Substitutions in a nanobody designed against a cyanobacterial protein

The target is a GST C-terminal domain-containing protein from Cyanophyceae, or possibly one domain of it: MLPSDAKDLAIVGMVELATNELLPATVPLSPVMLGLSAGDPEKIEQALQKISIVLKFFESLLDERPFFGSENITLAEPLAGTVLPWLPRGGVSLSGYPKLNAWCDRIQARPSWQATEATPEIMEAFKSSPMIARMAAAQNS

The starting binder is this nanobody, numbered sequentially along its chain: EVQLVESGGGVVQPGGSLRLSCVASRIPVRDNPMAWYRQTPGNQRDWLATILTNGVLLYADSVKGRFTVSRDNAKNTVYLQMNSLRPEDTALYYCRDINLDYWGQGTLVTVSS

Here is the predicted structure of the unmutated complex.
């Protein structure tokens, strides 16, 4: 669902752009997020700088309403939900961004989110997958 | 008012050790990535080490094996244990909260014979 107000529609569009900026910036953190390795320290440190900038921007897009540009869930929520709730697993807490942190808590409390949340059993299966094995081999080569 | 205060700097001989402390006020050190940097006159600050919120430790190649970063959540303090110090480690040392971009005032470490 998209807001009808032009300003609020622009907010949803900016969430999409910020998500597209954030996703590649988190790539160096992927081994940490998945519990596979410590990753490349220099690349992670550089990534933390970029991530911080994008998180400040996400924070600025939230106002008094519970969702981006809306009282109700929009397309912004599933887009940002692909990355923001995962950052704490990579060692980047959202507590320094109170609106964004509260937003993440609201998203994670939803039954639809909980139905897709990775359990310890799912995470162990994912770590054993052929895709993860190829990623780990490429990282070591 | 958020403040980061470094301490523990001083003069030490080559091969010696120092432990730097960074005490935070008004923010929990457990909630953000915390890092150590150093600076010599006329140069940019160099990144040394980071502790992520999940406890993962990152080190620059130049200090890996000699420096250890750690955190004491009860004291709201981040530490940098520096071993096998060399004259080129002489610098002003800063801690930083990466997400909030807060810096301390720095503590001076001098390694001289």
């Amino acid at each position: 669902m998209l807001p009808s107000d032009a300003k609020d529609l622009a907010i949803v569009g900016m969430v999409e752009l910020a998500t597209n900026e954030l996703l590649p910036a988190t790539v160096p953190l992927s081994p940490v997020m998945l519990g596979l390795s410590a990753g490349d320290p220099e690349k992670i440190e550089q990534a933390l700088q970029k991530i911080s900038i994008v998180l400040k921007f996400f924070e600025s897009l939230l106002d008094e309403r519970p969702f981006f540009g809306s009282e109700n869930i929009t397309l912004a929520e599933p887009l940002a939900g692909t990355v923001l709730p995962w950052l704490p697993r990579g060692g980047v807490s959202l507590s320094g961004y109170p609106k964004l942190n509260a937003w993440c808590d609201r998203i994670q409390a939803r039954p639809s989110w909980q139905a897709t949340e990775a359990t310890p059993e799912i995470m162990e299966a994912f770590k054993s997958s052929p895709m993860i094995a190829r990623m780990a081999a490429a990282q070591n080569s | 008012e958020v403040q980061l205060v470094e301490s523990g700097g001083g003069v030490v001989q080559p091969g010696g050790s120092l432990r730097l402390s960074c005490v935070a006020s008004r923010i929990p050190v457990r909630d953000n990535p915390m890092a150590w940097y150093r600076q010599t006159p006329g140069n940019q600050r160099d990144w040394l080490a980071t502790i992520l919120t999940n406890g993962v430790l990152l080190y620059a190649d130049s200090v890996k094996g000699r420096f250890t970063v750690s955190r004491d959540n009860a004291k709201n303090t981040v530490y940098l244990q520096m071993n096998s110090l060399r004259p080129e480690d002489t610098a002003l040392y800063y801690c930083r909260d990466i997400n909030l971009d807060y810096w301390g005032q720095g503590t001076l470490v001098t390694v001289s014979s």

All structures and binding outcomes here are computed predictions rather than measurements.

The first candidate carries L58N in the binder's CDR2 loop and scores below the starting design. Leu58 rests against target Pro41 and Ile44, both nonpolar, and a polar amide probably suits them less well. The model cannot place this variant reliably, so its contacts are unknown. The starting sequence remains the working design.

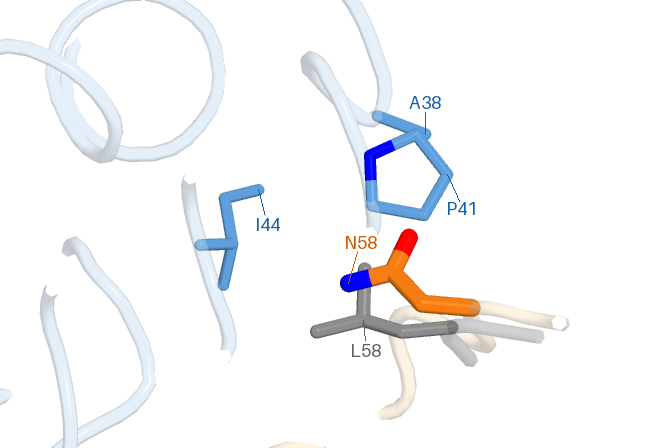
L58N near target Ala38, Pro41 and Ile44, with the old side chain in gray, the new one in orange and target residues in blue. Throughout, dashed lines are the polar contacts of just the one model drawn; the discussion ignores those that don't recur across predictions.

T53A, also in CDR2, leaves predicted binding about the same and is not kept. Thr53 touches target Gly91 and Ser93, and its hydroxyl hydrogen-bonds to the backbone of Gly91 and Val92. Alanine retains only the Gly91 contact and a backbone-to-backbone hydrogen bond with that residue, which appears to be enough in this design.

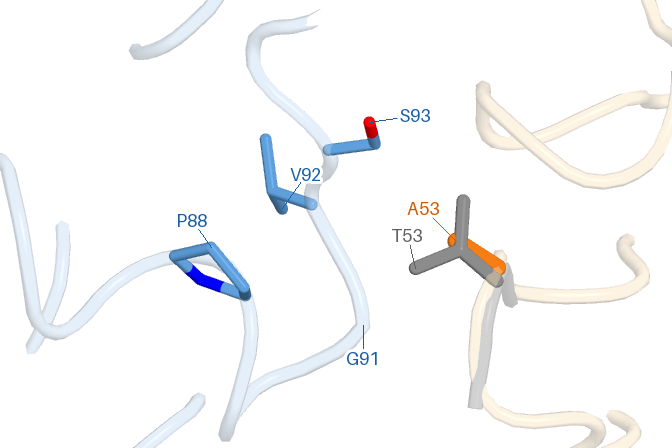
T53A beside target Pro88, Gly91, Val92 and Ser93.

With D31L in CDR1, the candidate scores about level with the working design, which stays as it is. Asp31 hydrogen-bonds to target Ser93 and Ser95, whereas leucine merely touches Ser95. Binder Asn99 also loses its bond to target Ser52. Such bonds may add little net benefit when water can satisfy the same groups.

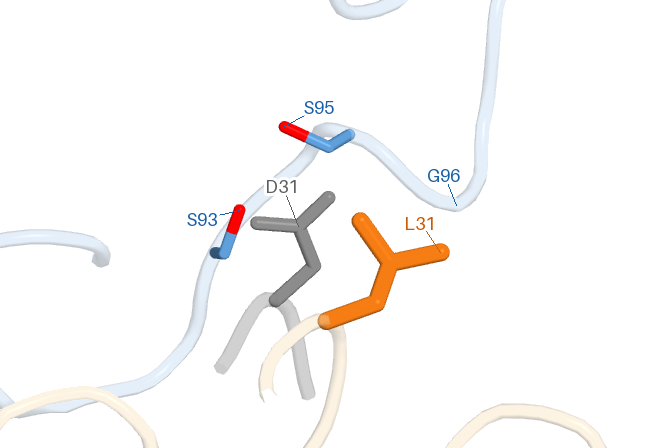
D31L with target Ser93, Ser95 and Gly96.

T50K in CDR2 brings a large predicted loss. Thr50 hydrogen-bonds to target Glu45, and although lysine could in principle pair with that acid, the variant yields no dependable structure. The site plausibly has room for a short hydroxyl side chain but not a long charged one. Thr50 stays.

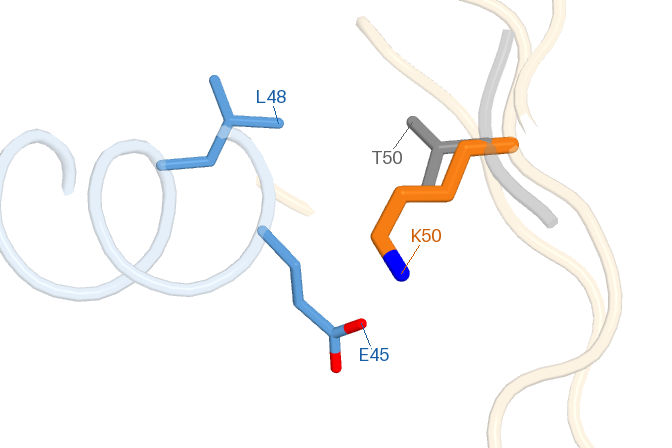
T50K near target Glu45 and Leu48.

When L52H is introduced in CDR2, the modelled interface deteriorates sharply. Leu52 lies against target Leu48 and Gly91. The histidine variant's placement is uncertain, but a rigid, polar ring is probably a poor match for this nonpolar patch. Leucine is retained.

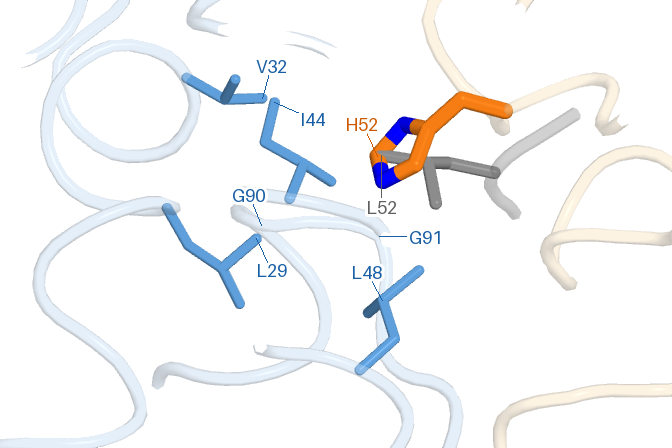
L52H among target residues including Ile44, Leu48 and Gly91.

N99D, in CDR3, scores far below the working design and is dropped. Asn99 hydrogen-bonds through its backbone to target Ser52 and Tyr97, and through its side chain to the backbone of Ser93. Aspartate has a similar shape but carries a charge and cannot donate a side-chain hydrogen bond. Either difference could matter, and there is no reliable structure to distinguish them.

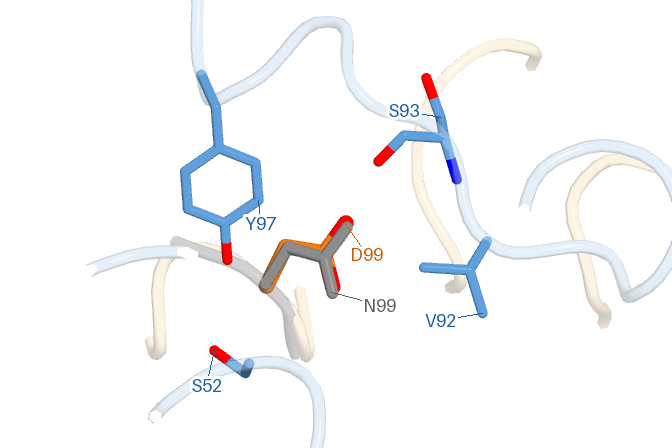
N99D with target Ser52, Val92, Ser93 and Tyr97.

I98S, in CDR3, is predicted to boost binding. Ile98 touches only target Leu48, while serine keeps that contact and adds a hydrogen bond to Glu45. Nearby, binder Leu100 replaces Asn99 against target Tyr97, and binder Asp31 loses a bond to Ser95. A small polar side chain seems to suit this boundary between nonpolar and charged surface. I98S enters the working design.

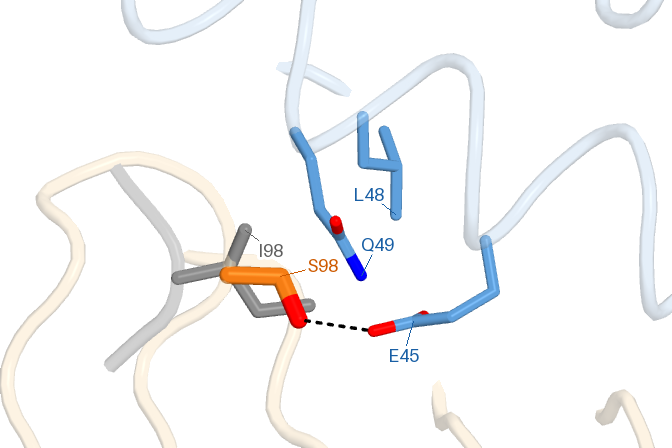
I98S beside target Glu45, Leu48 and Gln49.

V56K in CDR2 is predicted to diminish binding. Val56 only grazes target Val32 and Ala38, whereas lysine settles against both and hydrogen-bonds to the Ala38 backbone. These added contacts do not explain the loss, though stripping water from a charged group might cost more than they return. Val56 remains.

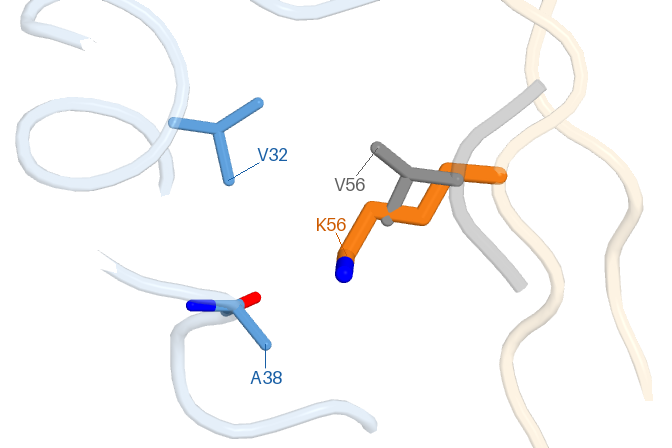
V56K near target Val32 and Ala38.

The candidate with L58F in CDR2 shows a large predicted loss and is set aside. Phenylalanine meets target Pro41 and Ile44 as leucine does, but binder Leu52 now touches target Val32, and binder Asn54 loses its bond to the backbone of target Arg89. The bulkier ring may displace the loop. Together with L58N, this suggests that both size and nonpolar character matter here.

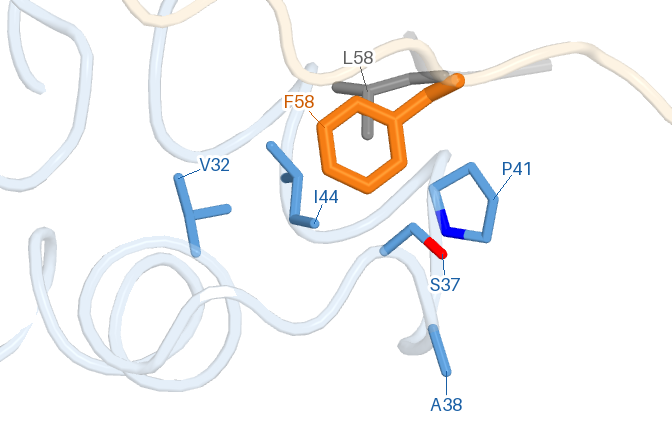
L58F with target residues including Val32, Pro41 and Ile44.

With N32Y in CDR1, the modelled interface improves. Asn32 has no consistent contact, while tyrosine reaches target Gly96 and hydrogen-bonds to its backbone, which glycine leaves accessible. Binder Thr53 gains bonds to the backbone of target Val92 and Ser93, although binder Asn99 and Leu100 give up some contacts with that loop. The benefit may come from the longer reach or from this rearrangement. N32Y joins I98S in the working design.

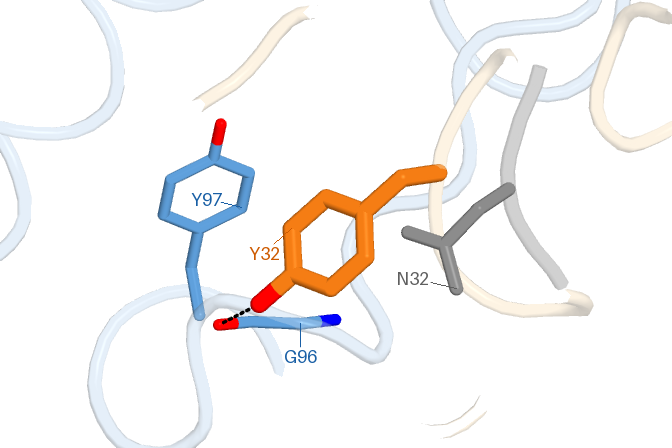
N32Y beside target Gly96 and Tyr97.

Y32F removes the hydroxyl from that CDR1 residue and scores far below the working design. The ring lies against target Ser95 and Gly96, but the hydrogen bond to Gly96 is gone, as are those from binder Thr53 to Val92 and Ser93. Some CDR3 contacts return without making up the loss. The hydroxyl seems to influence how the binder sits on this loop, and Tyr32 stays.

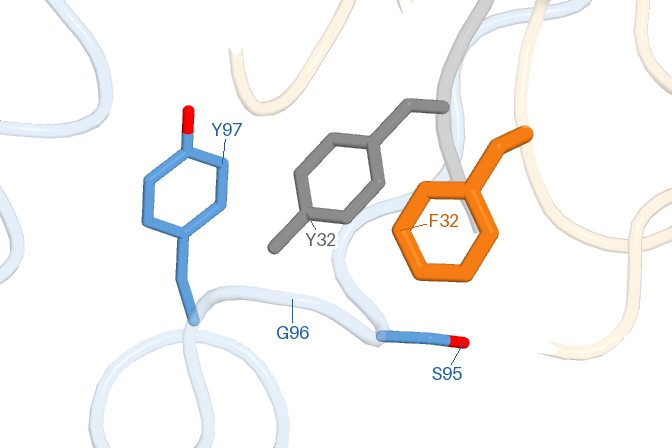
Y32F with target Ser95, Gly96 and Tyr97.

L52M in CDR2 gives a predicted loss. Methionine keeps leucine's contacts with target Leu48 and Gly91 and extends to Ile44. However, its binder neighbours Thr53 and Asn54 lose bonds to the backbone of target Val92 and Arg89, respectively. The longer side chain may unsettle the adjoining turn, and it is not kept.

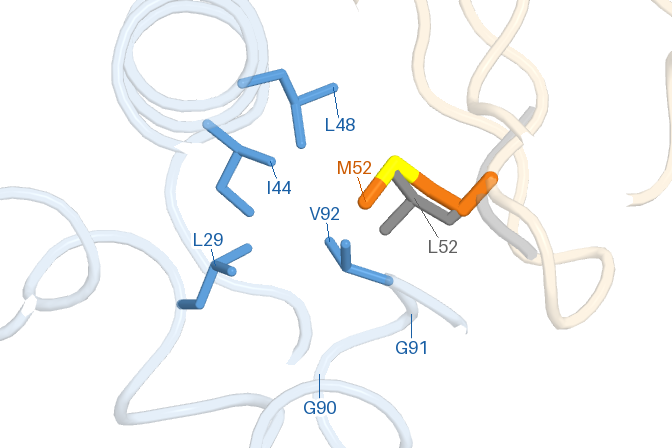
L52M among target residues including Ile44, Leu48, Gly91 and Val92.

N54Y, further along CDR2, is predicted to diminish binding greatly. Asn54 bonds to the backbone of target Arg89 and touches Gly91. Tyrosine bonds to the Pro88 backbone instead and lies over Arg89 and Gly91, while binder Leu52 parts from target Leu48 and Gly91. Accommodating the ring probably sacrifices more useful packing than it adds. Asn54 remains.

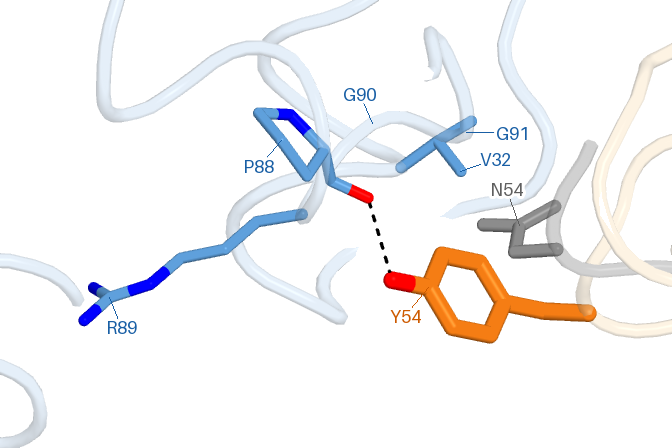
N54Y near target Val32, Pro88, Arg89, Gly90 and Gly91.

S98I restores the original CDR3 residue, and the modelled interface deteriorates markedly. In the current model, Ser98 touches target Leu48 and bonds through its backbone to Ser52. Isoleucine touches Leu48 and Gln49 without that bond, and binder Pro33 and Thr53 lose packing against target Leu48 and Gly91, respectively. As the earlier exchange suggested, a branched nonpolar residue seems ill suited here. Ser98 stays.

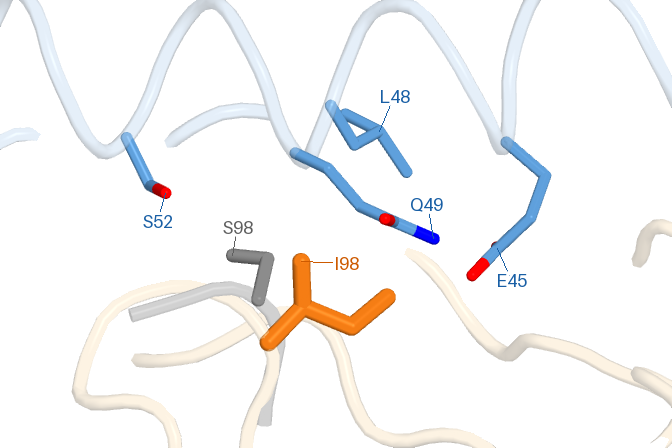
S98I with target Glu45, Leu48, Gln49 and Ser52.

For T53H in CDR2, the predicted loss is large. Histidine preserves the backbone-to-backbone bond with target Gly91 and still touches Gly91 and Ser93, but it lacks threonine's side-chain bonds to the backbone of Gly91, Val92 and Ser93. Since alanine was tolerated earlier without a hydroxyl, the ring's bulk probably contributes. Threonine is retained.

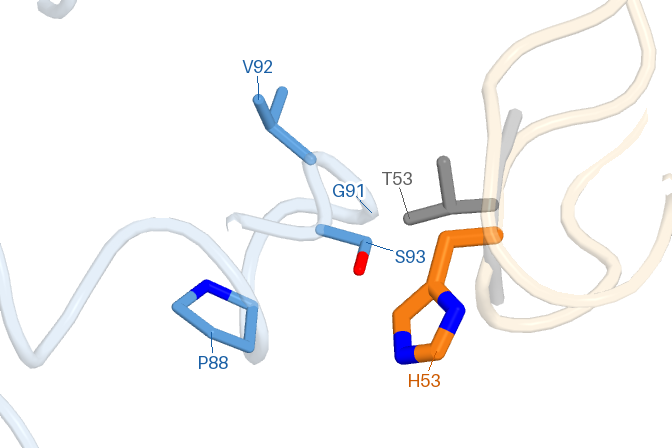
T53H beside target Pro88, Gly91, Val92 and Ser93.

T53G removes the same side chain altogether and scores below the working design, so it too is dropped. Of this residue's contacts, only the backbone bond with target Gly91 survives, and binder Leu52 loses touch with Gly91. Glycine may loosen the turn where alanine did not. Alanine was tested before I98S and N32Y, however, so the comparison is imperfect.

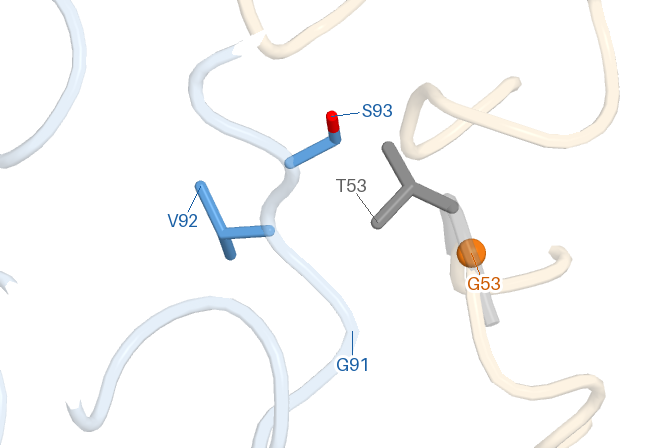
T53G with target Gly91, Val92 and Ser93.

S98R in CDR3 leaves predicted binding essentially unchanged. Arginine keeps the contact with target Leu48, forms a salt bridge with Glu45, and hydrogen-bonds to Gln49 and the Glu45 backbone. Serine's backbone bond to target Ser52 disappears, as does the bond from binder Tyr32 to Gly96, so gains and losses may cancel. A long, flexible polar residue is tolerated, but the working design keeps serine.

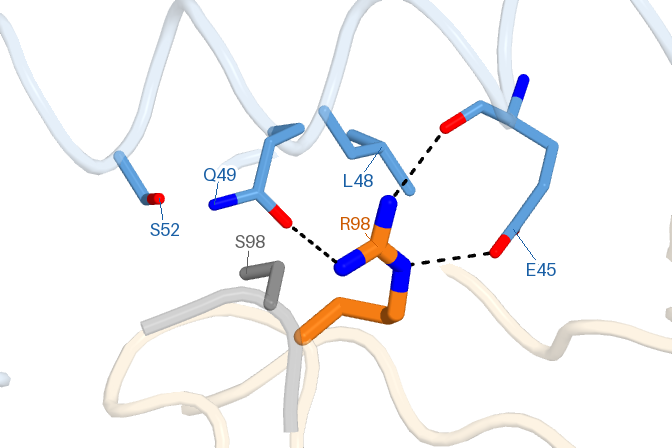
S98R near target Glu45, Leu48, Gln49 and Ser52.

N99E, in CDR3, scores above the working design and is adopted. Asn99 at this stage bonds through its backbone to target Lys56, and both touches and hydrogen-bonds to Tyr97. Glutamate keeps a bond to Tyr97, moves the backbone bond to Ser52 and rests against that serine. Binder Leu52 and Asp101 gain contacts with target Ile44 and Gln49, respectively, while binder Tyr32 leaves Gly96. Aspartate has the same charge and fared badly, so glutamate's extra reach may be what counts, though they were tested in different backgrounds.

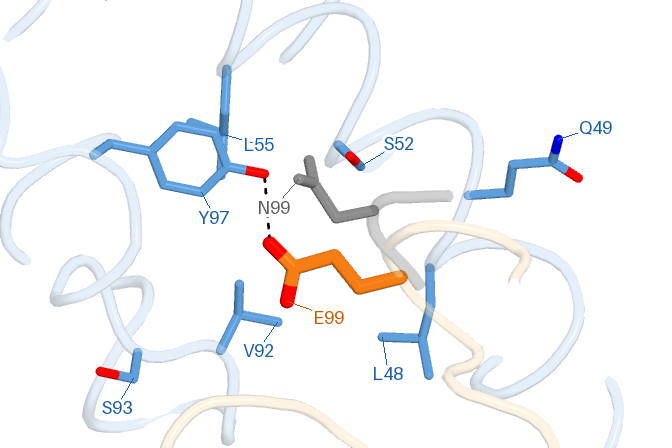
N99E among target residues including Gln49, Ser52, Ser93 and Tyr97.

The best design overall carries N32Y/I98S/N99E, scores far above the start and has a confidently predicted interface: EVQLVESGGGVVQPGGSLRLSCVASRIPVRDYPMAWYRQTPGNQRDWLATILTNGVLLYADSVKGRFTVSRDNAKNTVYLQMNSLRPEDTALYYCRDSELDYWGQGTLVTVSS

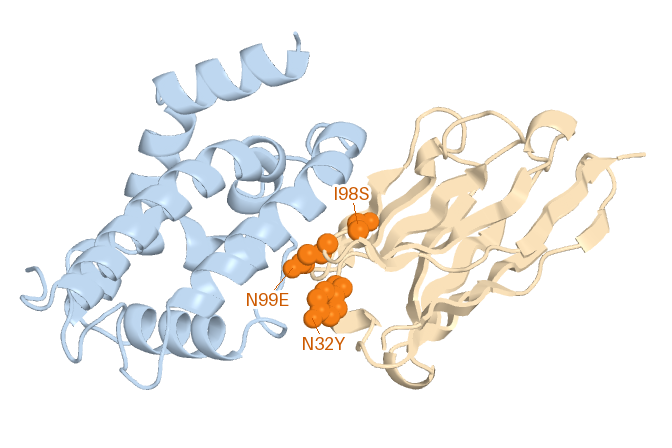
The whole final complex, with the target in pale blue, the binder in pale orange and the side chains that differ from the start as orange spheres.

The predictions favor a binder that surrounds target Glu45 with polar partners and covers the neighbouring helix face with nonpolar ones. In the final model, binder Tyr37, Thr50 and Ser98 hydrogen-bond to Glu45, and Arg96 supplies a salt bridge. Binder Pro33, Trp47, Leu52 and Leu58 together cover target Pro41, Ile44 and Leu48. Positions 33, 37, 47 and 96 were never varied, so their roles rest on modelled contacts alone. Among the residues tried, leucine is preferred at 52 and 58, threonine at 50, and serine or arginine at 98.

Along the target backbone from Arg89 to Ser93, the predictions favor compact hydrogen-bonding residues, binder Thr53 and Asn54. They also favor glutamate at 99, reaching target Ser52 and Tyr97. Tyrosine is preferred at 32, although it has no steady contact in the final model and its role there is unexplained.

The substitutions to avoid are rings at binder positions 52, 53, 54 and 58, lysine at 50 or 56, methionine at 52, glycine at 53, asparagine at 58, phenylalanine at 32, isoleucine at 98 and aspartate at 99. Several of these add contacts of their own while other residues lose theirs, so the predictions favor side chains that fit without disturbing the hold of CDR2 on the target.